Engineer: The target is a MerR HTH family regulatory protein from Bacillales: MKEWFSIIELAEKTNIPDTTVRRYISKFPNFFTHKGGSRSRRYEDTAVQVLVRIKNLFDEGYETDQVDSKLRNEFAVIIDDNNVVENDERVVTPTLATFEDMLEIKKALADQMEFNKLLLEKLNNQENYIKESLDKRDRQLMESLRTIQEEKKALVEVAASKDKPSFFQRLFGGSK

The starting nanobody is: EVQLVESGGGLVQAGGSLRLSCVASGITISGSWMAWYRQPPGNERDWVATIGNKNPLYADSVKGRFTVSRDNAKNTLYLQMNSLEPEDTATYYCWDINRNIWGQGTLVTVSS

Here is the predicted structure of the unmutated complex.
Amino acid sequence: MKEWFSIIELAEKTNIPDTTVRRYISKFPNFFTHKGGSRSRRYEDTAVQVLVRIKNLFDEGYETDQVDSKLRNEFAVIIDDNNVVENDERVVTPTLATFEDMLEIKKALADQMEFNKLLLEKLNNQENYIKESLDKRDRQLMESLRTIQEEKKALVEVAASKDKPSFFQRLFGGSK
Amino acid sequence: EVQLVESGGGLVQAGGSLRLSCVASGITISGSWMAWYRQPPGNERDWVATIGNKNPLYADSVKGRFTVSRDNAKNTLYLQMNSLEPEDTATYYCWDINRNIWGQGTLVTVSS
Repeated sequence: MKEWFSIIELAEKTNIPDTTVRRYISKFPNFFTHKGGSRSRRYEDTAVQVLVRIKNLFDEGYETDQVDSKLRNEFAVIIDDNNVVENDERVVTPTLATFEDMLEIKKALADQMEFNKLLLEKLNNQENYIKESLDKRDRQLMESLRTIQEEKKALVEVAASKDKPSFFQRLFGGSK
Repeated sequence: EVQLVESGGGLVQAGGSLRLSCVASGITISGSWMAWYRQPPGNERDWVATIGNKNPLYADSVKGRFTVSRDNAKNTLYLQMNSLEPEDTATYYCWDINRNIWGQGTLVTVSS
């Protein structure tokens, strides 16, 4: 069961005055997941980490815009506002990343999946090409061997014809 | 010059235990808010535990099984992990929240 804290409880846990906690949440509402109505609002346990970061950034002398930018890098995630009902209360998850940021991430993932798909197709095609090339080479070798044997047969027949006595040798009596 | 170095990760069977260490150099962690996060393979980094100057906070998925602690004399943050499950498989990172400094991570693999 996820713990949810009131502003007073957050102040106690972080040792940040409750008025300061209210001010930080008001200035940076997009970093705080909460549930409940305006009088009964409670915040997710991870709000402690956000509050500590905000306090330290202000202590270092950063201005509100700079703190906001740094928080976006540190806690940038997710998606749509996802209003999930939990224990019969509406949970409001702030939109930390813009809708455009989420679309960009989804697009990059889809592009990677498409690339992997194309790579697999290319590997399959190379495998088939190699198999076909080997089969073709084997057939060409067999045809070449067949052609060489027929040329050898023809040469043997021509040689046998040249060894036959000429017409005049037969007329004069081949004896010998 | 300032860094956090995690160690103690490895392969362990389900139901087993591991203790991770995060040694800080160049800074003193005794006054800092520190956290452990983990990144399961192919997933986003998840919060595990946070320790400051009061009682630690834990994610629901590890409450009762994991204990975060700090040894100021050794400038080291610990995460005691008991009753490990295959779902605990991840790279574990320590984080100095005050200074926004992360360690390099240590891999924990829990086999069934």

Where do they meet?

Analyst: All structures and binding effects here are computational predictions, not experimental measurements. Numbering runs sequentially along each chain, without an antibody scheme. The target offers helical residues E12 to T14, D45, T46, V48, Q49, V52, R53, N56, E74 and F75, plus its N-terminal loop.

Binder W33 in CDR1 lies against target K13, T14, V48 and V52. In CDR2, T50 hydrogen-bonds to target Q49, and L57 touches target K13 and V48. CDR3 contributes W95, I97, N98 and N100, and the framework adds Y37, W47, D60 and K63.

Engineer: Does the K54R candidate bind less well than the starting design?

Analyst: Yes, it is predicted to bind less well. Binder K54 in CDR2 only grazes target E12 and K13. Arginine keeps the positive charge, yet the candidate has no reliable placement on the target. Such light contacts don't explain the loss.

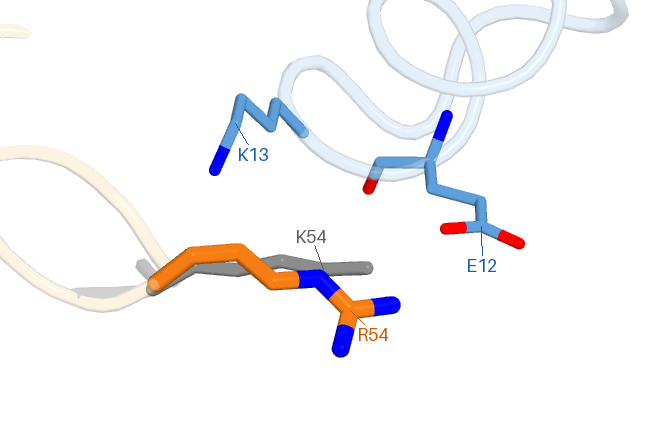
K54R overlaid on the earlier pose, with the old side chain gray, the new one orange, and target E12 and K13 blue. Each close-up shows one of several predicted models, with close polar atoms joined by dashes; the description keeps to bonds found in a majority of the models.

Engineer: Does W33V+W95P+I97V make this binder stickier?

Analyst: No, less sticky in the prediction. Besides W33's broad contact, binder W95 meets target F75, and binder I97 covers target Q49, V52 and R53. All three side chains shrink, and no clear binding mode emerges. Lost packing is plausible, as is backbone strain from proline, but no edit can be singled out.

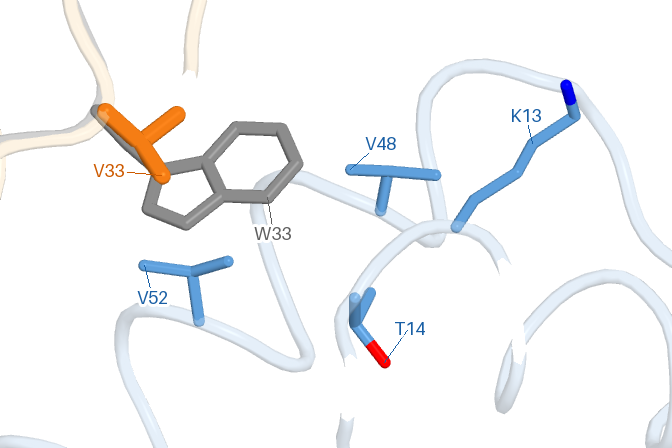
W33V overlaid beside target K13, T14, V48 and V52.

Engineer: Is I97R favourable or unfavourable for binding?

Analyst: Unfavourable, as modelled. Binder I97 rests against target V52 and its neighbours while its backbone hydrogen-bonds to target R53. Arginine's placement is uncertain, but it would probably bring a long, positive side chain onto a nonpolar patch beside another positive charge.

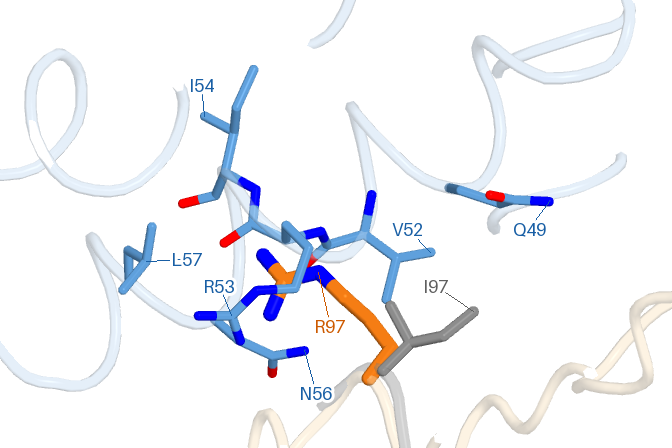
I97R overlaid among target residues including Q49, V52, R53 and N56.

Engineer: Give me a call on K54R+W95Y+N100L: keep, cut, or indifferent?

Analyst: Cut; predicted binding worsens. Binder N100 hydrogen-bonds to target E74, which a leucine side chain cannot do, and tyrosine offers target F75 a smaller ring system. The new contacts are unresolved, and K54R already loses alone, so the other edits' costs are unknown.

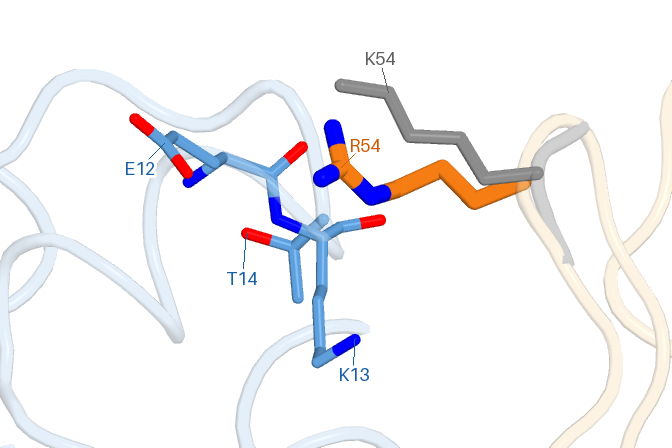
K54R overlaid near target E12, K13 and T14.

Engineer: Does N53R+N55S+N98T bind less well than the current lead?

Analyst: Yes, computed binding is weaker. Binder N53 and N55 have no persistent partners, whereas N98 touches target N56 and makes a backbone hydrogen bond with target R53. Threonine branches close to the backbone and might disturb that arrangement, though without a dependable pose this is conjecture.

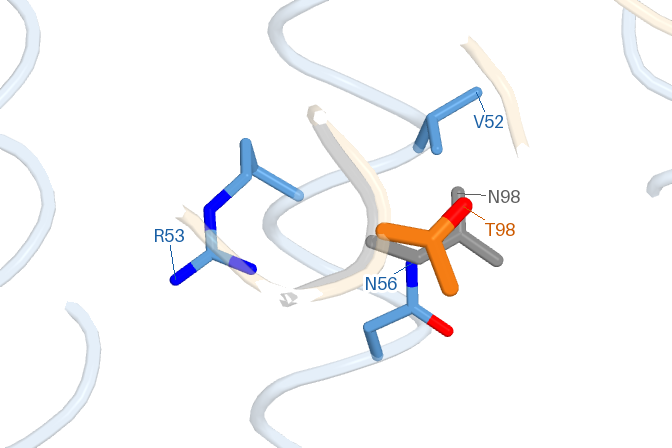
N98T overlaid beside target V52, R53 and N56.

Engineer: Is the binder stickier with T50S+L57K+I97L?

Analyst: No, it is expected to be less sticky. Serine keeps a hydroxyl for target Q49 but drops a methyl, lysine could repel target K13, and leucine reshapes the contact with target V52. Any of these might contribute, and the candidate's position is uncertain.

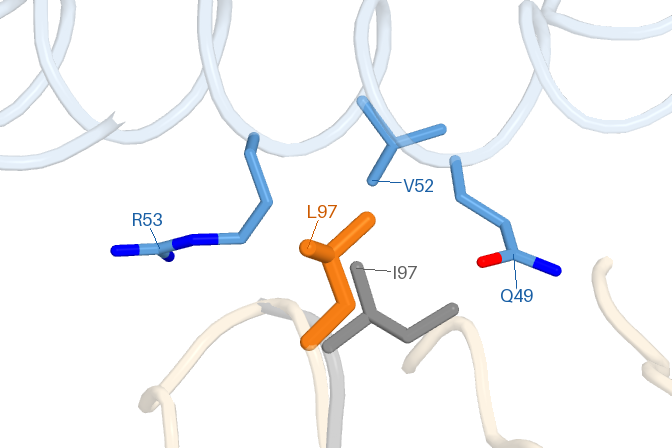
I97L overlaid against target Q49, V52 and R53.

Engineer: State whether K54I+L57P+N100I is favourable or unfavourable.

Analyst: Unfavourable, by prediction. Isoleucine at binder position 100 has no polar side chain for target E74, and proline may distort the stretch where L57 meets target K13 and V48. There is no trustworthy new pose to check either idea against.

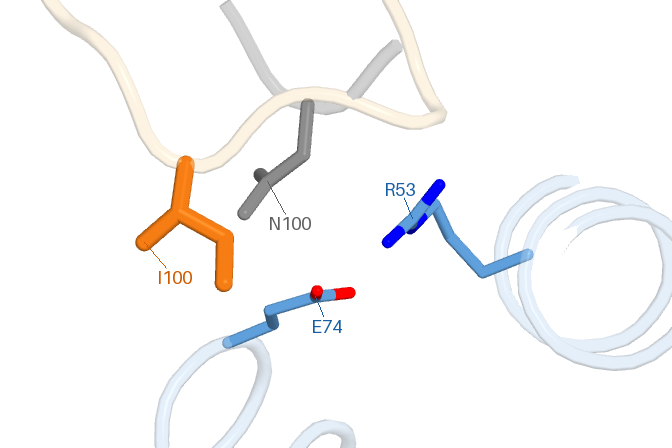
N100I overlaid near target R53 and E74.

Engineer: Keep, cut, or indifferent on I97V alone?

Analyst: Cut; modelled binding worsens. Valine is just one carbon shorter, yet the complex becomes poorly defined. That suggests binder I97 needs its full reach across target Q49, V52 and R53.

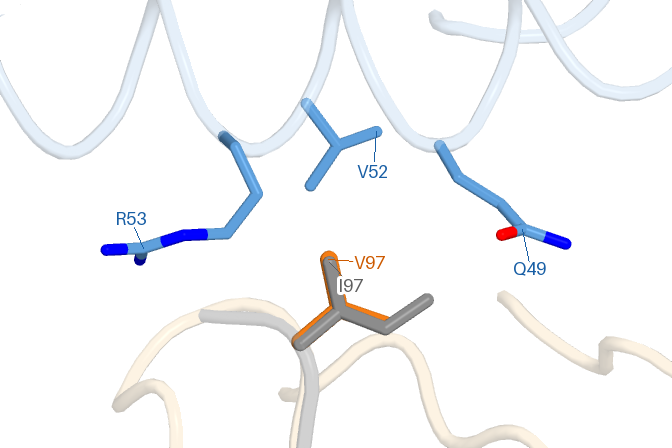
I97V overlaid against target Q49, V52 and R53.

Engineer: Does Y58N bind less well than the current lead?

Analyst: No, it is predicted to bind better, and it becomes the current lead. Neither tyrosine nor asparagine at this CDR2 position holds a lasting contact with the target, so the contacts don't explain the gain.

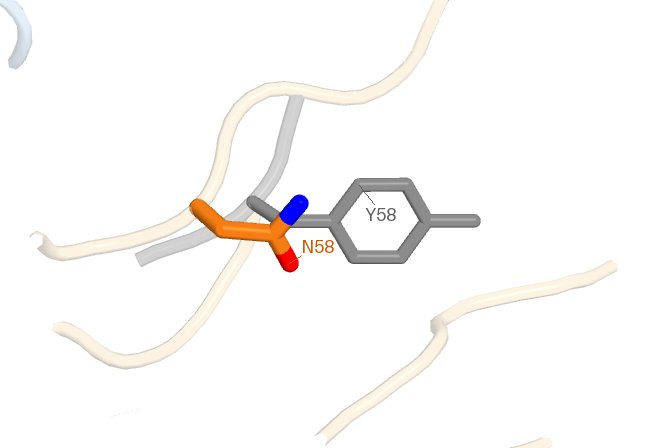
Y58N, with no target residue close enough to be drawn.

Engineer: Does adding I97L make the binder stickier?

Analyst: No, far less sticky in the prediction. Leucine matches isoleucine in size and hydrophobicity but branches farther from the backbone, and it yields no convincing pose. The patch at target Q49, V52 and R53 seems to select for shape.

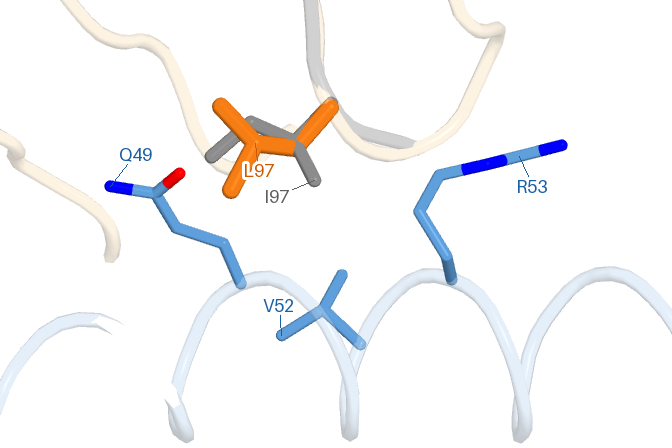
I97L overlaid beside target Q49, V52 and R53.

Engineer: Is T50R favourable or unfavourable?

Analyst: Strongly unfavourable, as computed. Binder T50 and Y37 both hydrogen-bond to target Q49. Arginine's contacts cannot be assigned, but replacing a short hydroxyl-bearing residue with a long, charged one probably crowds that arrangement.

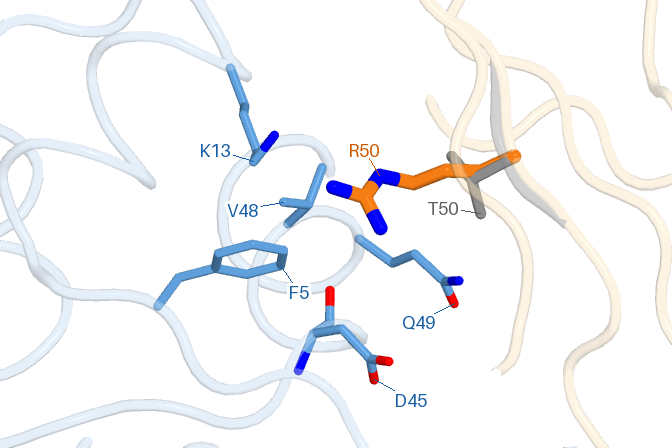
T50R overlaid among target F5, K13, D45, V48 and Q49.

Engineer: What is your call on T50W+N53F+N98T?

Analyst: Cut; predicted binding worsens sharply. Tryptophan replaces the hydroxyl facing target Q49 with bulk, phenylalanine enlarges a residue that only brushes target K13 and N15, and threonine alters the contact at target R53 and N56. The pose is unsettled. Crowding at binder position 50 would fit T50R too, but is not isolated here.

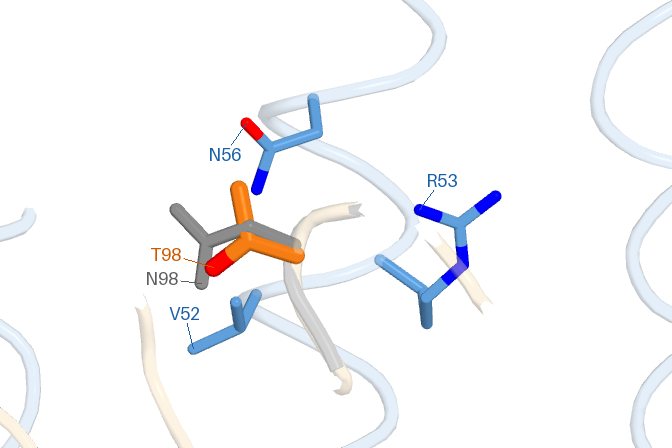
N98T overlaid near target V52, R53 and N56.

Engineer: Does W33M bind less well than the current lead?

Analyst: Yes, far less well by prediction. The flat tryptophan ring spans target K13, T14, V48 and V52. Methionine is hydrophobic but narrow and flexible, so it probably leaves part of that surface uncovered. The candidate cannot be placed reliably.

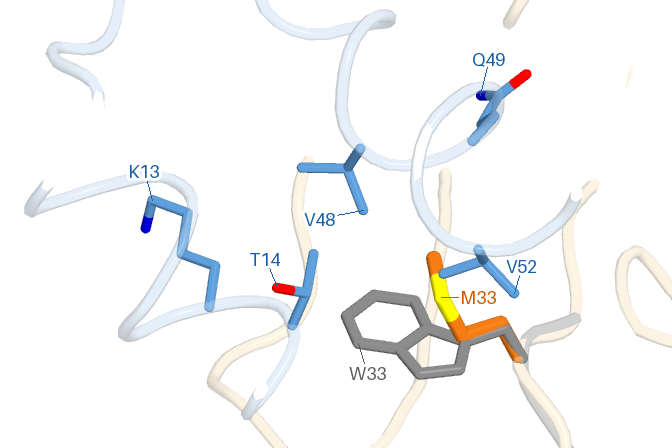
W33M overlaid against target K13, T14, V48, Q49 and V52.

Engineer: Does G52N+N53D+N55T make it stickier?

Analyst: No, it is modelled as much less sticky. Of these CDR2 residues, only N53 even skims the target, at K13 and N15. Losing glycine's flexibility or adding a charge might reshape the loop, but the old contacts explain little and the new ones are undetermined.

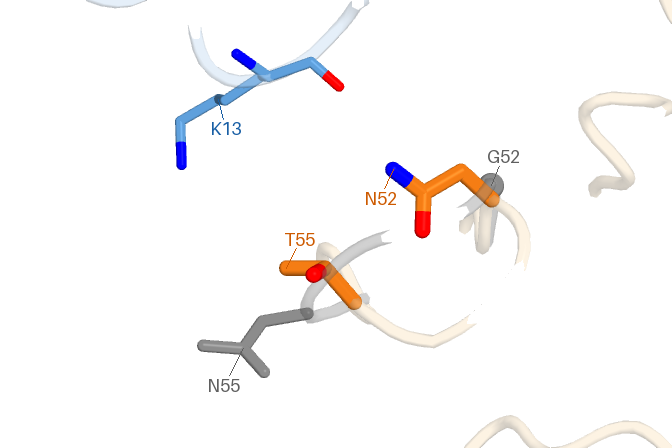
N55T and G52N overlaid near target K13.

Engineer: State whether W33M+N55I+P56L is favourable or unfavourable.

Analyst: Strongly favourable in the prediction, and it becomes the current lead. Binder M33 keeps target V48 and V52 but gives up K13 and T14. Binder I55 now lies against target K13 and V48, where asparagine had no stable partner. Position 56 has no steady contact before or after. Elsewhere, binder L57 trades target V48 for D45, binder N98 gains target V52, and binder D60 loses its packing against target K2.

W33M alone loses badly on the same background, so its effect depends on its companions. I55 may cover surface that tryptophan vacates, and removing proline may let the loop reach it, but their shares cannot be separated.

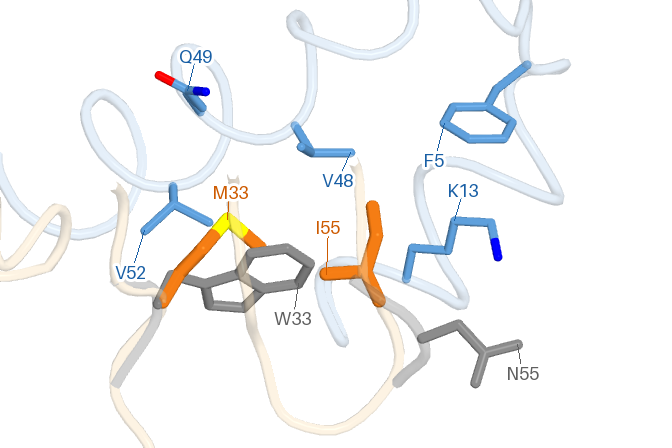
W33M and N55I beside target F5, K13, V48, Q49 and V52, with the old binder laid onto the new pose.

Engineer: Keep, cut, or indifferent on N100Y?

Analyst: Cut; expected binding falls steeply. Binder N100 fits against target R53 and E74 and hydrogen-bonds to the latter. Tyrosine can also donate a hydrogen bond, but from the far end of a ring. With no firm pose, a mismatch in size and reach is only an inference.

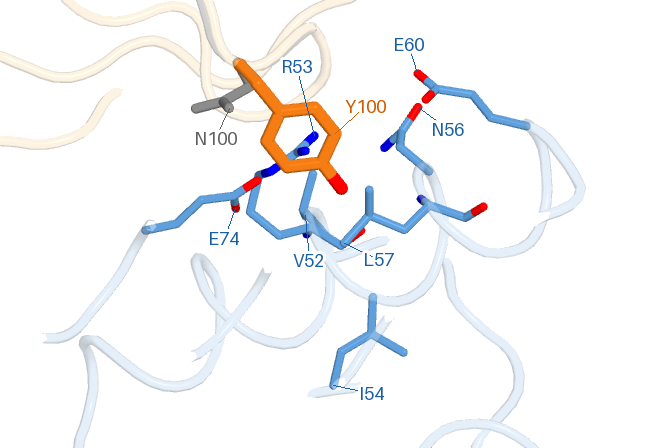
N100Y overlaid among target residues including R53, N56 and E74.

Engineer: Does L57I bind less well than the current lead?

Analyst: No, it is predicted to bind better and takes over as the current lead. Binder L57 touches target F5 and D45, while isoleucine keeps only D45, and binder N100 loses some packing against target E74. Those losses don't explain a gain. Isoleucine's branching may simply suit the local backbone.

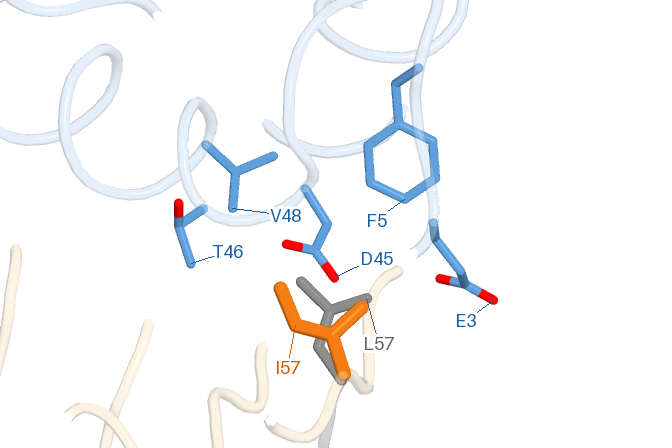
L57I beside target E3, F5, D45, T46 and V48.

Engineer: Does K54E+I55Y+I97T make the binder stickier?

Analyst: No, far less sticky as computed. Binder K54 now rests on target E12, so glutamate would pair like charges. Tyrosine may overfill I55's place among target F5, K13 and V48, and threonine puts a smaller, polar group by target V52. Each is plausible, but the new geometry is unresolved.

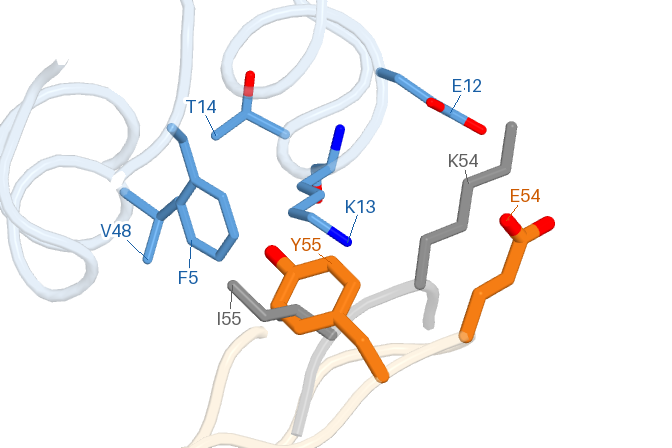
I55Y and K54E overlaid near target F5, E12, K13, T14 and V48.

Engineer: Which design is best overall?

Analyst: The one carrying W33M+N55I+P56L+L57I+Y58N, predicted to bind far better than the start, with a confidently modelled interface: EVQLVESGGGLVQAGGSLRLSCVASGITISGSMMAWYRQPPGNERDWVATIGNKILINADSVKGRFTVSRDNAKNTLYLQMNSLEPEDTATYYCWDINRNIWGQGTLVTVSS

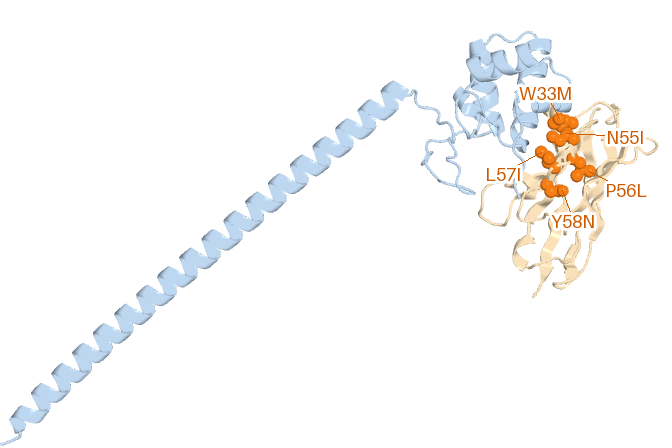
The whole final complex, with the target pale blue, the binder pale orange, and side chains that differ from the start as orange spheres.

Engineer: What does this target want from a binder?

Analyst: The predictions favour closely fitted hydrophobic side chains over target V48 and V52. Binder I97 covers target Q49, V52 and R53, and valine, leucine and arginine each do worse there. Binder M33 is favoured together with I55 and L56, with I55 reaching target F5, K13 and V48. Binder I57 and N58 also help, for reasons the contacts leave open.

Around that core, the favoured design keeps hydrogen bonds from binder Y37 and T50 to target Q49, and from binder N100 to target E74. Binder I97 and N98 make backbone hydrogen bonds with target R53. Binder W95 lies against target R53 and F75, binder W47 meets target T46, and binder D60 and K63 hold the target's N-terminus.

The predictions argue for keeping lysine at binder position 54, beside target E12, and against bulk at binder positions 50 and 100, reshaping I97, or shrinking W33 without the accompanying CDR2 edits.